The target was a PaaI family thioesterase from a Candidatus Methanomethylophilaceae archaeon.

Target sequence: MAFSDAVIDPSLSEYMDRIEEMYNAPFVREIGIELVSMDDKEVRTRLELRPELLNSHGIGHGGVVYALADHTFAFATNIKQDATGQSATISYFRPATGKYIEAVSTLINDSRSLSIYRVDVLSDAGKLVASGMFTAFKIRRE

Starting minibinder sequence: DDERTLEELFEEFYENLEILIESELKLYKKNGVSSAEIELVFTLFYYEDGNVSIYEVRVFLYYDGETITPVVEIEKLN

Computed backbone of the complex, before any changes:
């Protein structure tokens, strides 16, 4: 999957170099995380569940599920400014089975001091595998 | 350094928590979740007179299949 296949909203055109830079980060390319689509409210990513990403039971490794969620959050938070003061909590609901998993970040709220995103990870059948809550506290610049 | 009072910072926090809970409730209902217990941790920074007060806010969410009940514990770290 090439970066040029990603559906990126035109409103983000001035950030395309930054988005491509993040797409080409060594860890992102090593895991094989794909960018499906992106706009100012939502980021959607996908990861093929290759054999080397499975646990001993043939299920997508929990750490891989988290990596996909975390990098989806990173795409959502880092294109316009650097993120600061992050915390994350992830809950697992179903085994990661099938050919691929897909993560969808949603901006829950962006207030003066707080930025809160939820990243849902779905199986290729659309079933909720995991959901993570990612928060940042906005630190005063200068 | 913060234009707001500490009370206004926590008011903002609770507003965010309310929105977060509504989002979680929708997620659980959409996905047929019958119950859930999760812990969230927030770190809040309050700047005043060149100092920073750091608050750890632990939020426990209890979903019983119909509503989410939050329990909030606040600790000043410094």
């Amino acid at each position: 999957m090439a970066f040029s296949d990603a559906v990126i909203d035109p409103s983000l055109s001035e950030y395309m170099d930054r988005i491509e830079e993040m797409y080409n980060a060594p860890f992102v390319r090593e895991i094989g995380i794909e960018l499906v689509s992106m706009d100012d409210k939502e980021v959607r990513t996908r990861l093929e569940l290759r054999p080397e990403l499975l646990n001993s039971h043939g299920i997508g490794h929990g750490g891989v599920v988290y990596a996909l969620a975390d990098h989806t959050f990173a795409f959502a938070t880092n294109i316009k400014q650097d993120a600061t003061g992050q915390s994350a909590t992830i809950s697992y609901f179903r085994p990661a089975t099938g050919k691929y998993i897909e993560a969808v970040s949603t901006l829950i709220n962006d207030s003066r001091s707080l930025s809160i995103y939820r990243v849902d990870v779905l199986s290729d059948a659309g079933k909720l595998v995991a959901s993570g809550m990612f928060t940042a506290f906005k630190i005063r610049r200068e | 350094d913060d234009e707001r009072t500490l009370e206004e910072l926590f008011e903002e926090f609770y507003e965010n928590l309310e929105i977060l809970i509504e989002s979680e409730l929708k997620l659980y209902k959409k996905n047929g979740v019958s119950s859930a217990e999760i812990e969230l941790v927030f770190t809040l920074f309050y700047y005043e007179d060149g100092n920073v007060s750091i608050y750890e806010v632990r939020v426990f969410l209890y979903y019983d299949g119909e509503t989410i009940t939050p329990v909030v514990e606040i600790e000043k770290l410094n």

All structures and outcomes described here were computed, and none was measured in an experiment.

Trial 1 introduced Asn31Leu and Phe45Tyr into the starting binder, and in this model the pair appeared to leave it worse at binding. On the binder's helix, Leu31 kept the asparagine's contact with target Leu128 and added target Phe93, while strand residue Tyr45 lay against target Phe137 as the phenylalanine had. However, binder Ser23, Leu27 and Val33 lost contact with target Ile108, Leu128 and Phe93, respectively, so the leucine may have displaced more packing than it supplied. The starting design remained the parent.

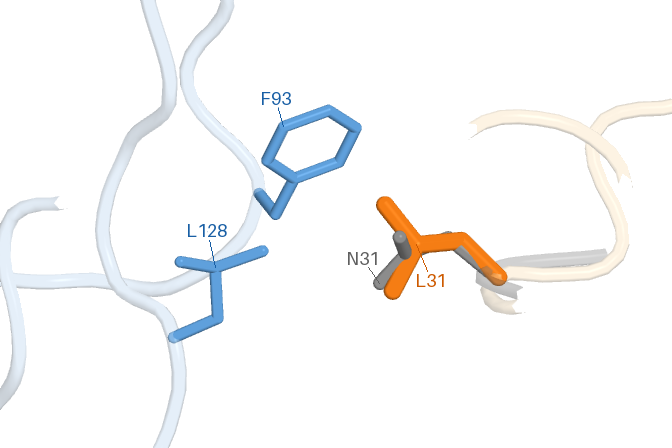
Asn31Leu with target Phe93 and Leu128, the old binder laid onto the new pose, with old side chains gray, new ones orange and target residues blue in all close-ups. In every panel, a dashed line is a polar contact in that particular model; a bond that most other predictions lack is treated as absent in the text.

Trial 2 combined Arg4Lys and Ile38Val, which undermined the predicted interaction. In the binder's N-terminal loop, Lys4 preserved the packing against target Arg112 and the hydrogen bond to target Ser113, without the arginine's close approach of like charges. Strand position 38 only grazed the target with either side chain. Binder Ile19 lost contact with target Ile108, but these small shifts did not clearly explain the decline.

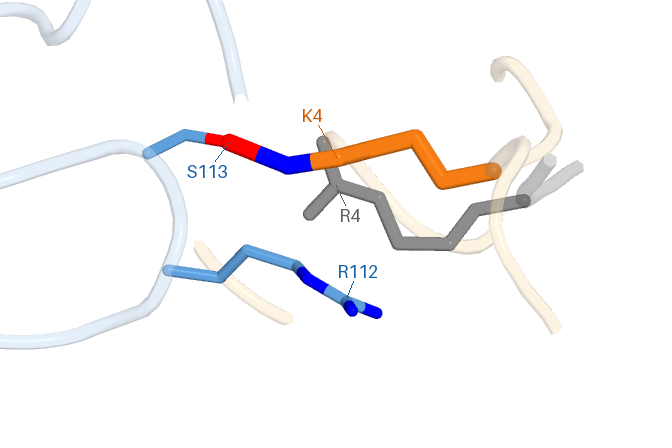
Arg4Lys with target Arg112 and Ser113.

In trial 3, the predicted effect of Leu44Tyr and Phe45Leu was strongly unfavorable for binding. Both strand residues had rested against target Phe137, and the variant could not be placed reliably on the target. A bulkier side chain at 44 and the loss of a ring at 45 may have spoiled the fit around that phenylalanine. Neither mutation was kept.

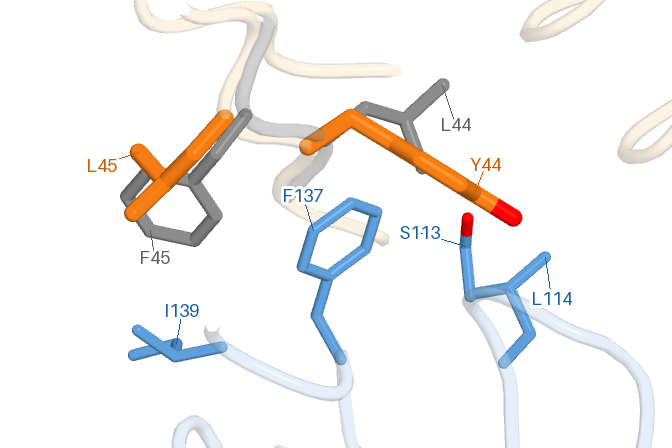
Leu44Tyr and Phe45Leu with target Ser113, Leu114, Phe137 and Ile139, the variant laid onto the parent's pose.

Once Glu3Val and Phe45Tyr were in the sequence, in trial 4, predicted affinity was higher. Loop residue Glu3 had only brushed target Arg112, and Val3 made no lasting contact. Tyr45 maintained the aromatic packing against target Phe137. The contacts offered no clear reason for the gain, and because Phe45Tyr had also been part of the decline in trial 1, it could not be credited alone. This variant became the parent.

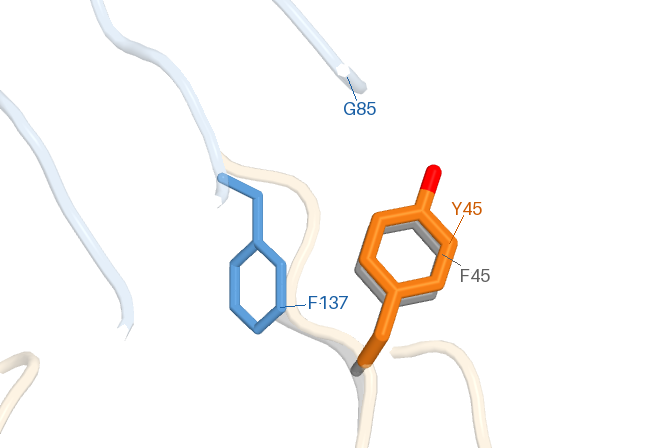
Phe45Tyr with target Gly85 and Phe137.

Trial 5 tested Glu24Arg and Val41Glu, which in this model appeared to leave the binder far worse at binding. Helix residue Glu24 had lain against target Met133, and strand residue Val41 had formed a backbone hydrogen bond to target Ser87. The variant had no dependable binding geometry. Plausibly, Arg24 was repelled by the nearby target Arg118, or glutamate suited the strand less well than the β-branched valine.

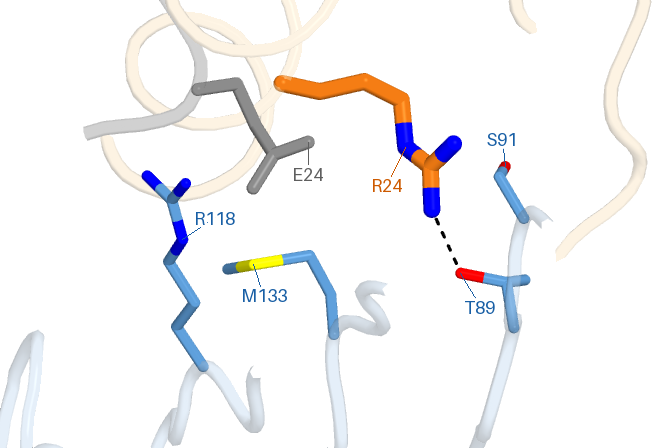
Glu24Arg with target Thr89, Ser91, Arg118 and Met133.

Trial 6 paired Glu12Lys with Phe42His, and the predicted interaction was severely undermined. From the helix, Glu12 had accepted hydrogen bonds from the target loop of Ser111, Arg112 and Ser113, including its backbone, while strand residue Phe42 had packed against target Thr135. The model found no convincing arrangement for the new complex. Lysine cannot replace a carboxylate as an acceptor, and histidine is more polar than phenylalanine, so either change could have been responsible.

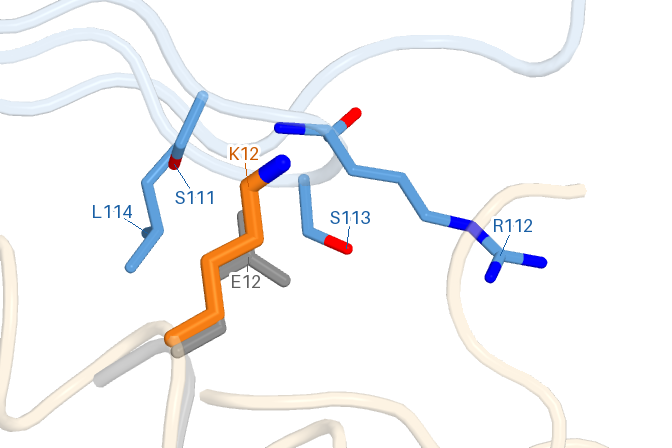
Glu12Lys with target Ser111, Arg112, Ser113 and Leu114, the variant laid onto the parent's pose.

Trial 7 made Glu12Asp and reversed an earlier mutation with Tyr45Phe, and the predicted effect was unfavorable for binding. Asp12 still hydrogen-bonded to target Ser111 and Ser113, but it lost the bond to the backbone of target Arg112 and its packing on that loop. Phe45 stayed against target Phe137. Binder Ile19, Leu20 and Ser23 also lost contacts with target Ile108 or Ile116. Aspartate is one methylene shorter than glutamate and may have lacked the necessary reach.

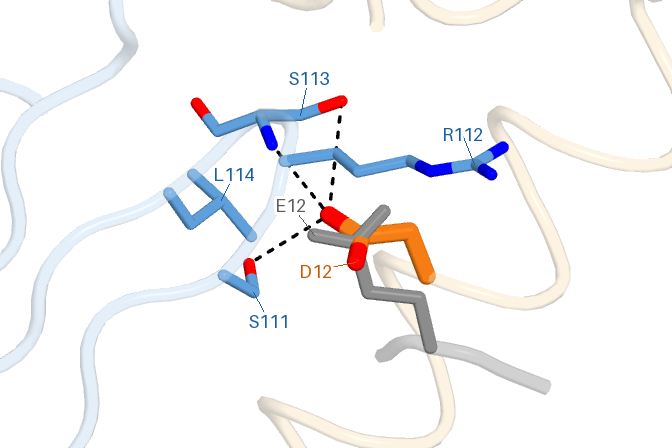
Glu12Asp with target Ser111, Arg112, Ser113 and Leu114.

With Val33Tyr and Val41Tyr in the sequence, in trial 8, expected affinity was lower. Loop residue Tyr33 kept the contact with target Phe93, and strand residue Tyr41 kept backbone hydrogen bonding to target Ser87. Binder Glu24 gained a salt bridge with target Arg118, but the helix again lost packing on target Ile108 and Ile116. The larger rings may have shifted the binder without adding useful contacts of their own.

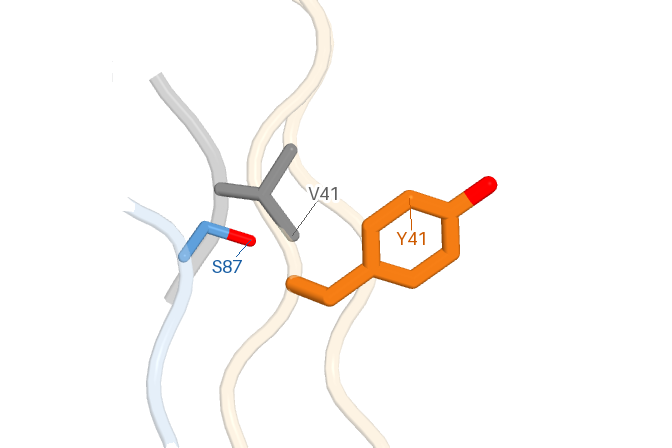
Val41Tyr with target Ser87.

In trial 9, Ser23Ile and Thr43Leu appeared to leave the modelled binder much worse at binding. Helix residue Ile23 packed against target Ile108 and Met133 but could not make the serine's hydrogen bond to target Arg118. Strand residue Thr43 had scarcely reached target Phe137, and Leu43 formed a backbone hydrogen bond to target Gln86. Binder Leu27 also lost contact with target Arg118, suggesting that added hydrophobic bulk was a poor exchange for the interactions around that arginine.

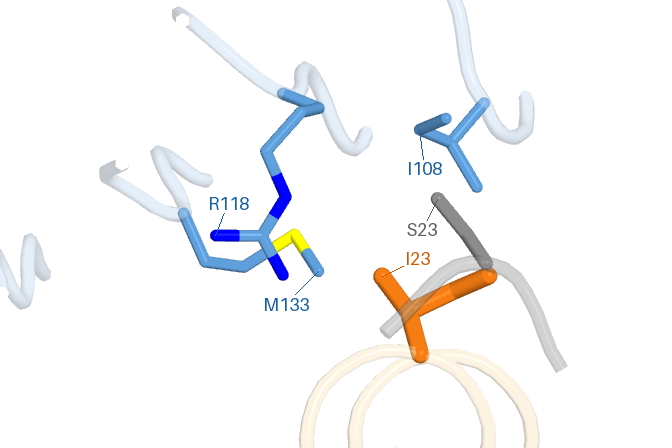
Ser23Ile with target Ile108, Arg118 and Met133.

Trial 10 introduced Leu27Ala and Leu40Glu, which greatly weakened the predicted interaction. Helix residue Leu27 had covered target Arg118 and Leu128, whereas alanine only skimmed the arginine. On the strand, Glu40 traded packing against target Thr89 and Met133 for a hydrogen bond to target Ser87. Binder Leu20 also lost contact with target Ile116 and Met133. The new polar bond probably could not offset the lost nonpolar contact and the cost of desolvating a charge.

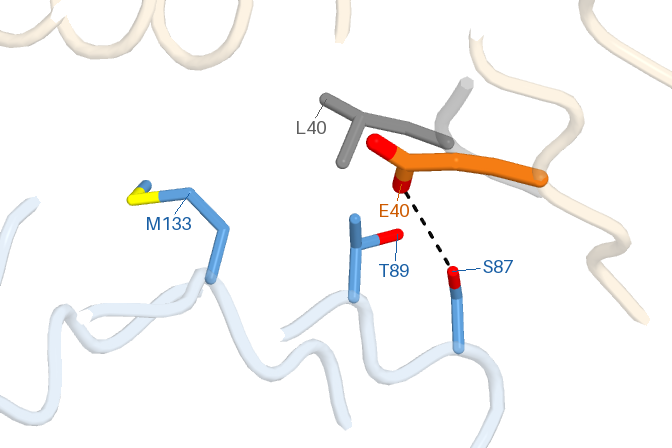
Leu40Glu with target Ser87, Thr89 and Met133.

For Arg4Glu and Ile19Val, in trial 11, the computed effect on binding was highly unfavorable. Loop residue Arg4 had contacted target Arg112 and Ser113, and helix residue Ile19 had lain against target Ile108 and Asn109. Although glutamate might have been expected to complement target Arg112, the variant's position on the target was left uncertain. Losing the arginine's contacts or shortening the isoleucine may have outweighed any benefit from charge.

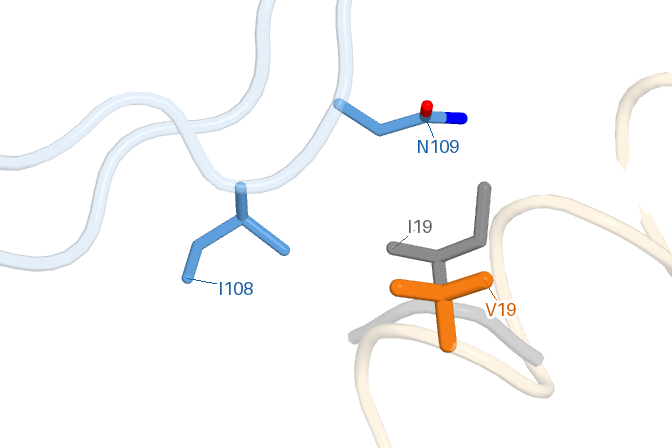
Ile19Val with target Ile108 and Asn109.

Once trial 12 had placed Asp1Lys and Leu44Ala in the sequence, predicted affinity fell. The terminal Asp1 had formed a backbone hydrogen bond with target Arg112, whereas Lys1 held no steady contact. Strand residue Ala44 still touched target Phe137, but with much less side chain to offer. A positive charge near an arginine and thinner hydrophobic cover were both plausible causes.

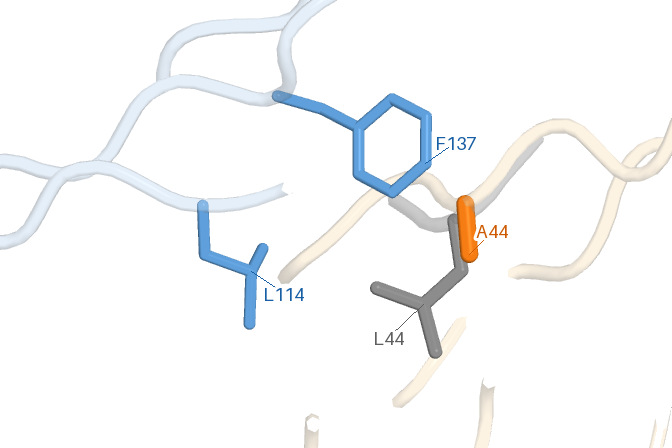
Leu44Ala with target Leu114 and Phe137.

Trial 13 combined Leu27Phe and Thr43Ile, which in this model appeared to leave the binder better at binding. Helix residue Phe27 gave up the leucine's packing and only grazed target Arg118, while strand residue Ile43 settled against target Gly85. Binder Glu24 gained a salt bridge with target Arg118, Val41 a backbone hydrogen bond to target Thr135, and Phe42 a contact with target Leu114. Contacts with target Phe93, Leu128 and Met133 were lost. A better seated strand may explain the gain, although neither mutation was tested alone. Both were carried into the new parent.

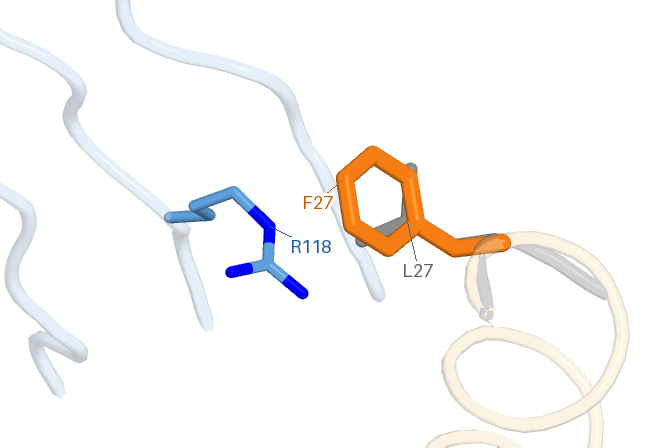
Leu27Phe with target Arg118, the old binder laid onto the new pose.

Trial 14 added Ile38Leu and Tyr47Phe, and the predicted interaction was essentially undisturbed. Neither strand position had been in steady contact with the target. Leu38 now reached target Met133, and both Phe47 and binder Tyr45 reached target Ile139. These additions at the ends of the strand apparently contributed little, and the parent was retained.

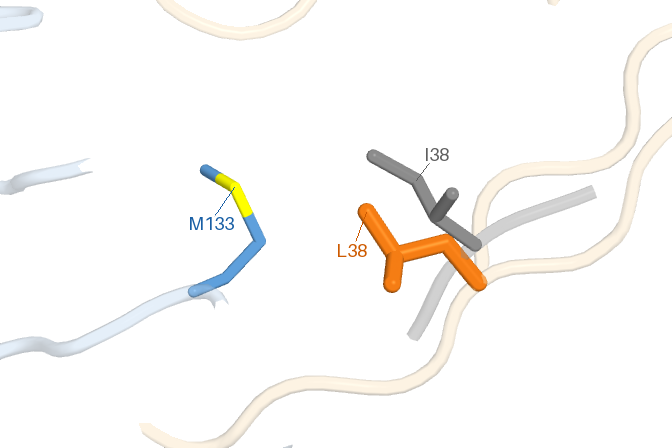
Ile38Leu with target Met133.

In trial 15, the predicted effect of Glu12Asp and Asn31Tyr was very unfavorable for binding. Asp12 kept hydrogen bonds to the target's Ser111–Ser113 loop but packed only against Ser113. Farther along the helix, Tyr31 reached target Leu128, where the parent's asparagine had no stable contact. Meanwhile, binder Val41, Ile43 and Tyr45 lost contacts with target Thr135, Gly85 and Thr84, respectively. The helix may have gained packing at the strand's expense.

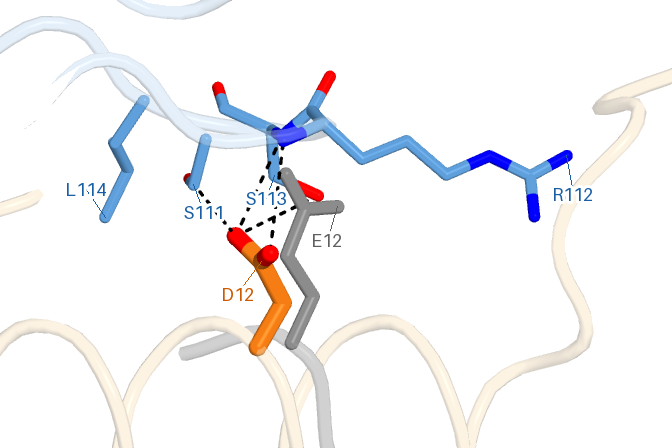
Glu12Asp with target Ser111, Arg112, Ser113 and Leu114.

With Arg4Met and Leu40Gly in the sequence, in trial 16, computed affinity was lower. Loop residue Met4 still lay against target Arg112 and removed the like-charge pairing, but it lost the hydrogen bond to target Ser113. Leu40 made only glancing contact with target Thr89, Met133 and Thr135 in this parent, so Gly40 sacrificed little direct packing. Glycine favors β-strands poorly, however, and may have loosened the binder's own structure.

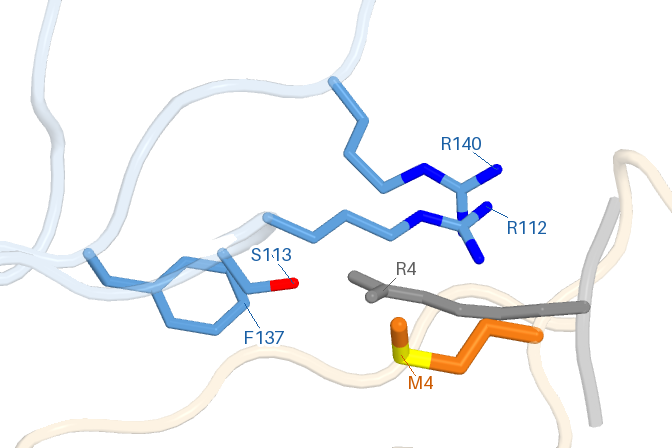
Arg4Met with target Arg112, Ser113, Phe137 and Arg140.

Trial 17 tested Asp1Ser and Leu9Phe, which in this model appeared to leave the binder markedly worse at binding. Ser1 lost the backbone hydrogen bond that Asp1 made with target Arg140 in this parent. Helix residue Phe9 met target Phe137 as the leucine had. On the strand, binder Glu39 and Val41 lost their backbone hydrogen bonds to target Thr89 and Thr135, and Phe42 left target Leu114. The larger ring may have wedged the strand out of position.

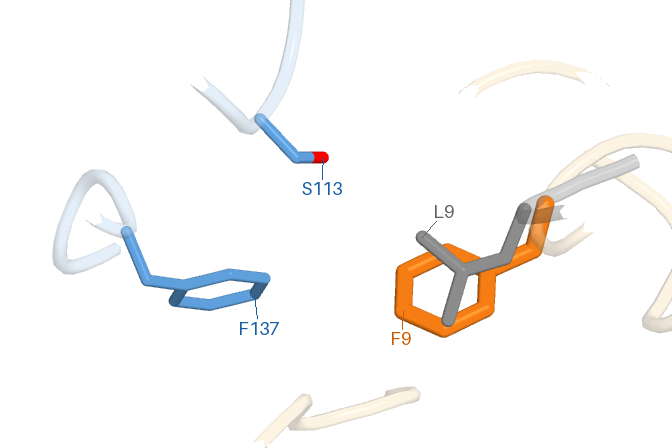
Leu9Phe with target Ser113 and Phe137.

Trial 18 paired Asn16Leu with Phe42Arg, and the predicted interaction was badly undermined. Helix residue Asn16 had hydrogen-bonded to target Asn109 and Ser111 while packing on Leu114 and Ile116, and strand residue Phe42 had covered target Leu114, Ile116 and Thr135. No trustworthy complex emerged for the variant. Leucine could not supply those hydrogen bonds, and arginine would have brought charge onto a largely nonpolar patch, so both changes were plausible liabilities.

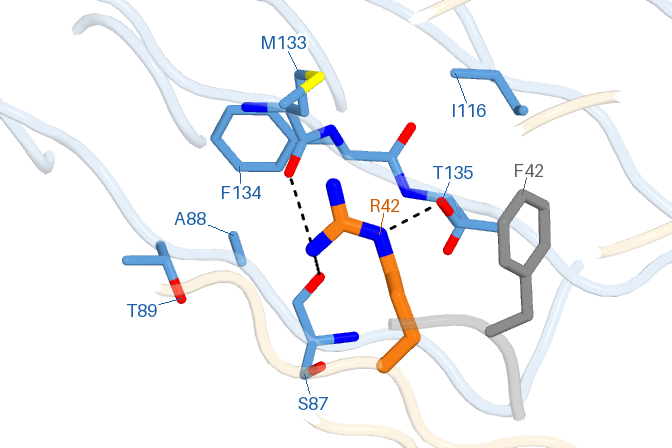
Phe42Arg with target Ser87, Ala88, Thr89, Ile116, Met133, Phe134 and Thr135.

The best design overall came from trial 13 and carried Glu3Val, Leu27Phe, Thr43Ile and Phe45Tyr. It was predicted to bind better than the starting design, with a confidently modelled interface.

Final sequence: DDVRTLEELFEEFYENLEILIESELKFYKKNGVSSAEIELVFILYYYEDGNVSIYEVRVFLYYDGETITPVVEIEKLN

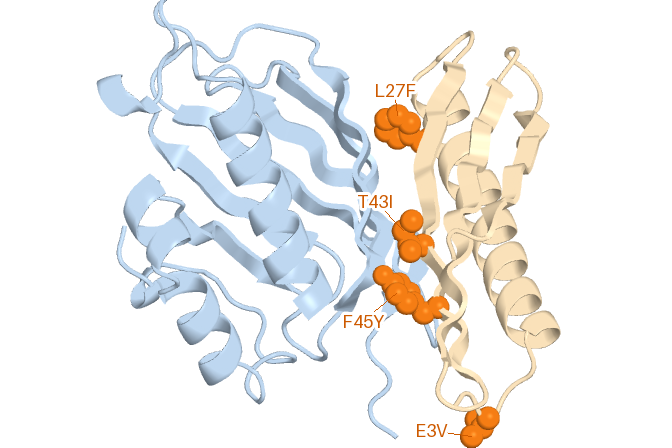
The whole final complex, with the target in pale blue, the binder in pale orange and side chains that differ from the start as orange spheres.

Because mutations came in pairs, the preferences at individual positions remained inferences. On the binder's helix, the predictions favored polar side chains matched to specific partners: the full-length carboxylate of Glu12 at the target's Ser111–Ser113 loop, the amide of Asn16 beside target Asn109 and Ser111, and Glu24 opposite target Arg118. Binder Ile19 and Leu20 supplied packing on target Asn109 and Ile116. In the N-terminal loop, Asp1 and Arg4 were preferred, despite the latter's proximity to target Arg112.

On the strand, the predictions favored backbone hydrogen bonds from Glu39 and Val41 to target Thr89 and Thr135, together with a largely hydrophobic run of side chains. Phe42 covered target Leu114 and Ile116, Ile43 sat against target Gly85, and Leu44 and Tyr45 joined helix residue Leu9 around target Phe137. The predictions disfavored variants with charged residues at binder positions 40 to 42, a shortened or positive residue at 12, or a size change at 9 or 44. They also gave no reward for extra contacts toward target Phe93 and Leu128 when packing elsewhere was lost.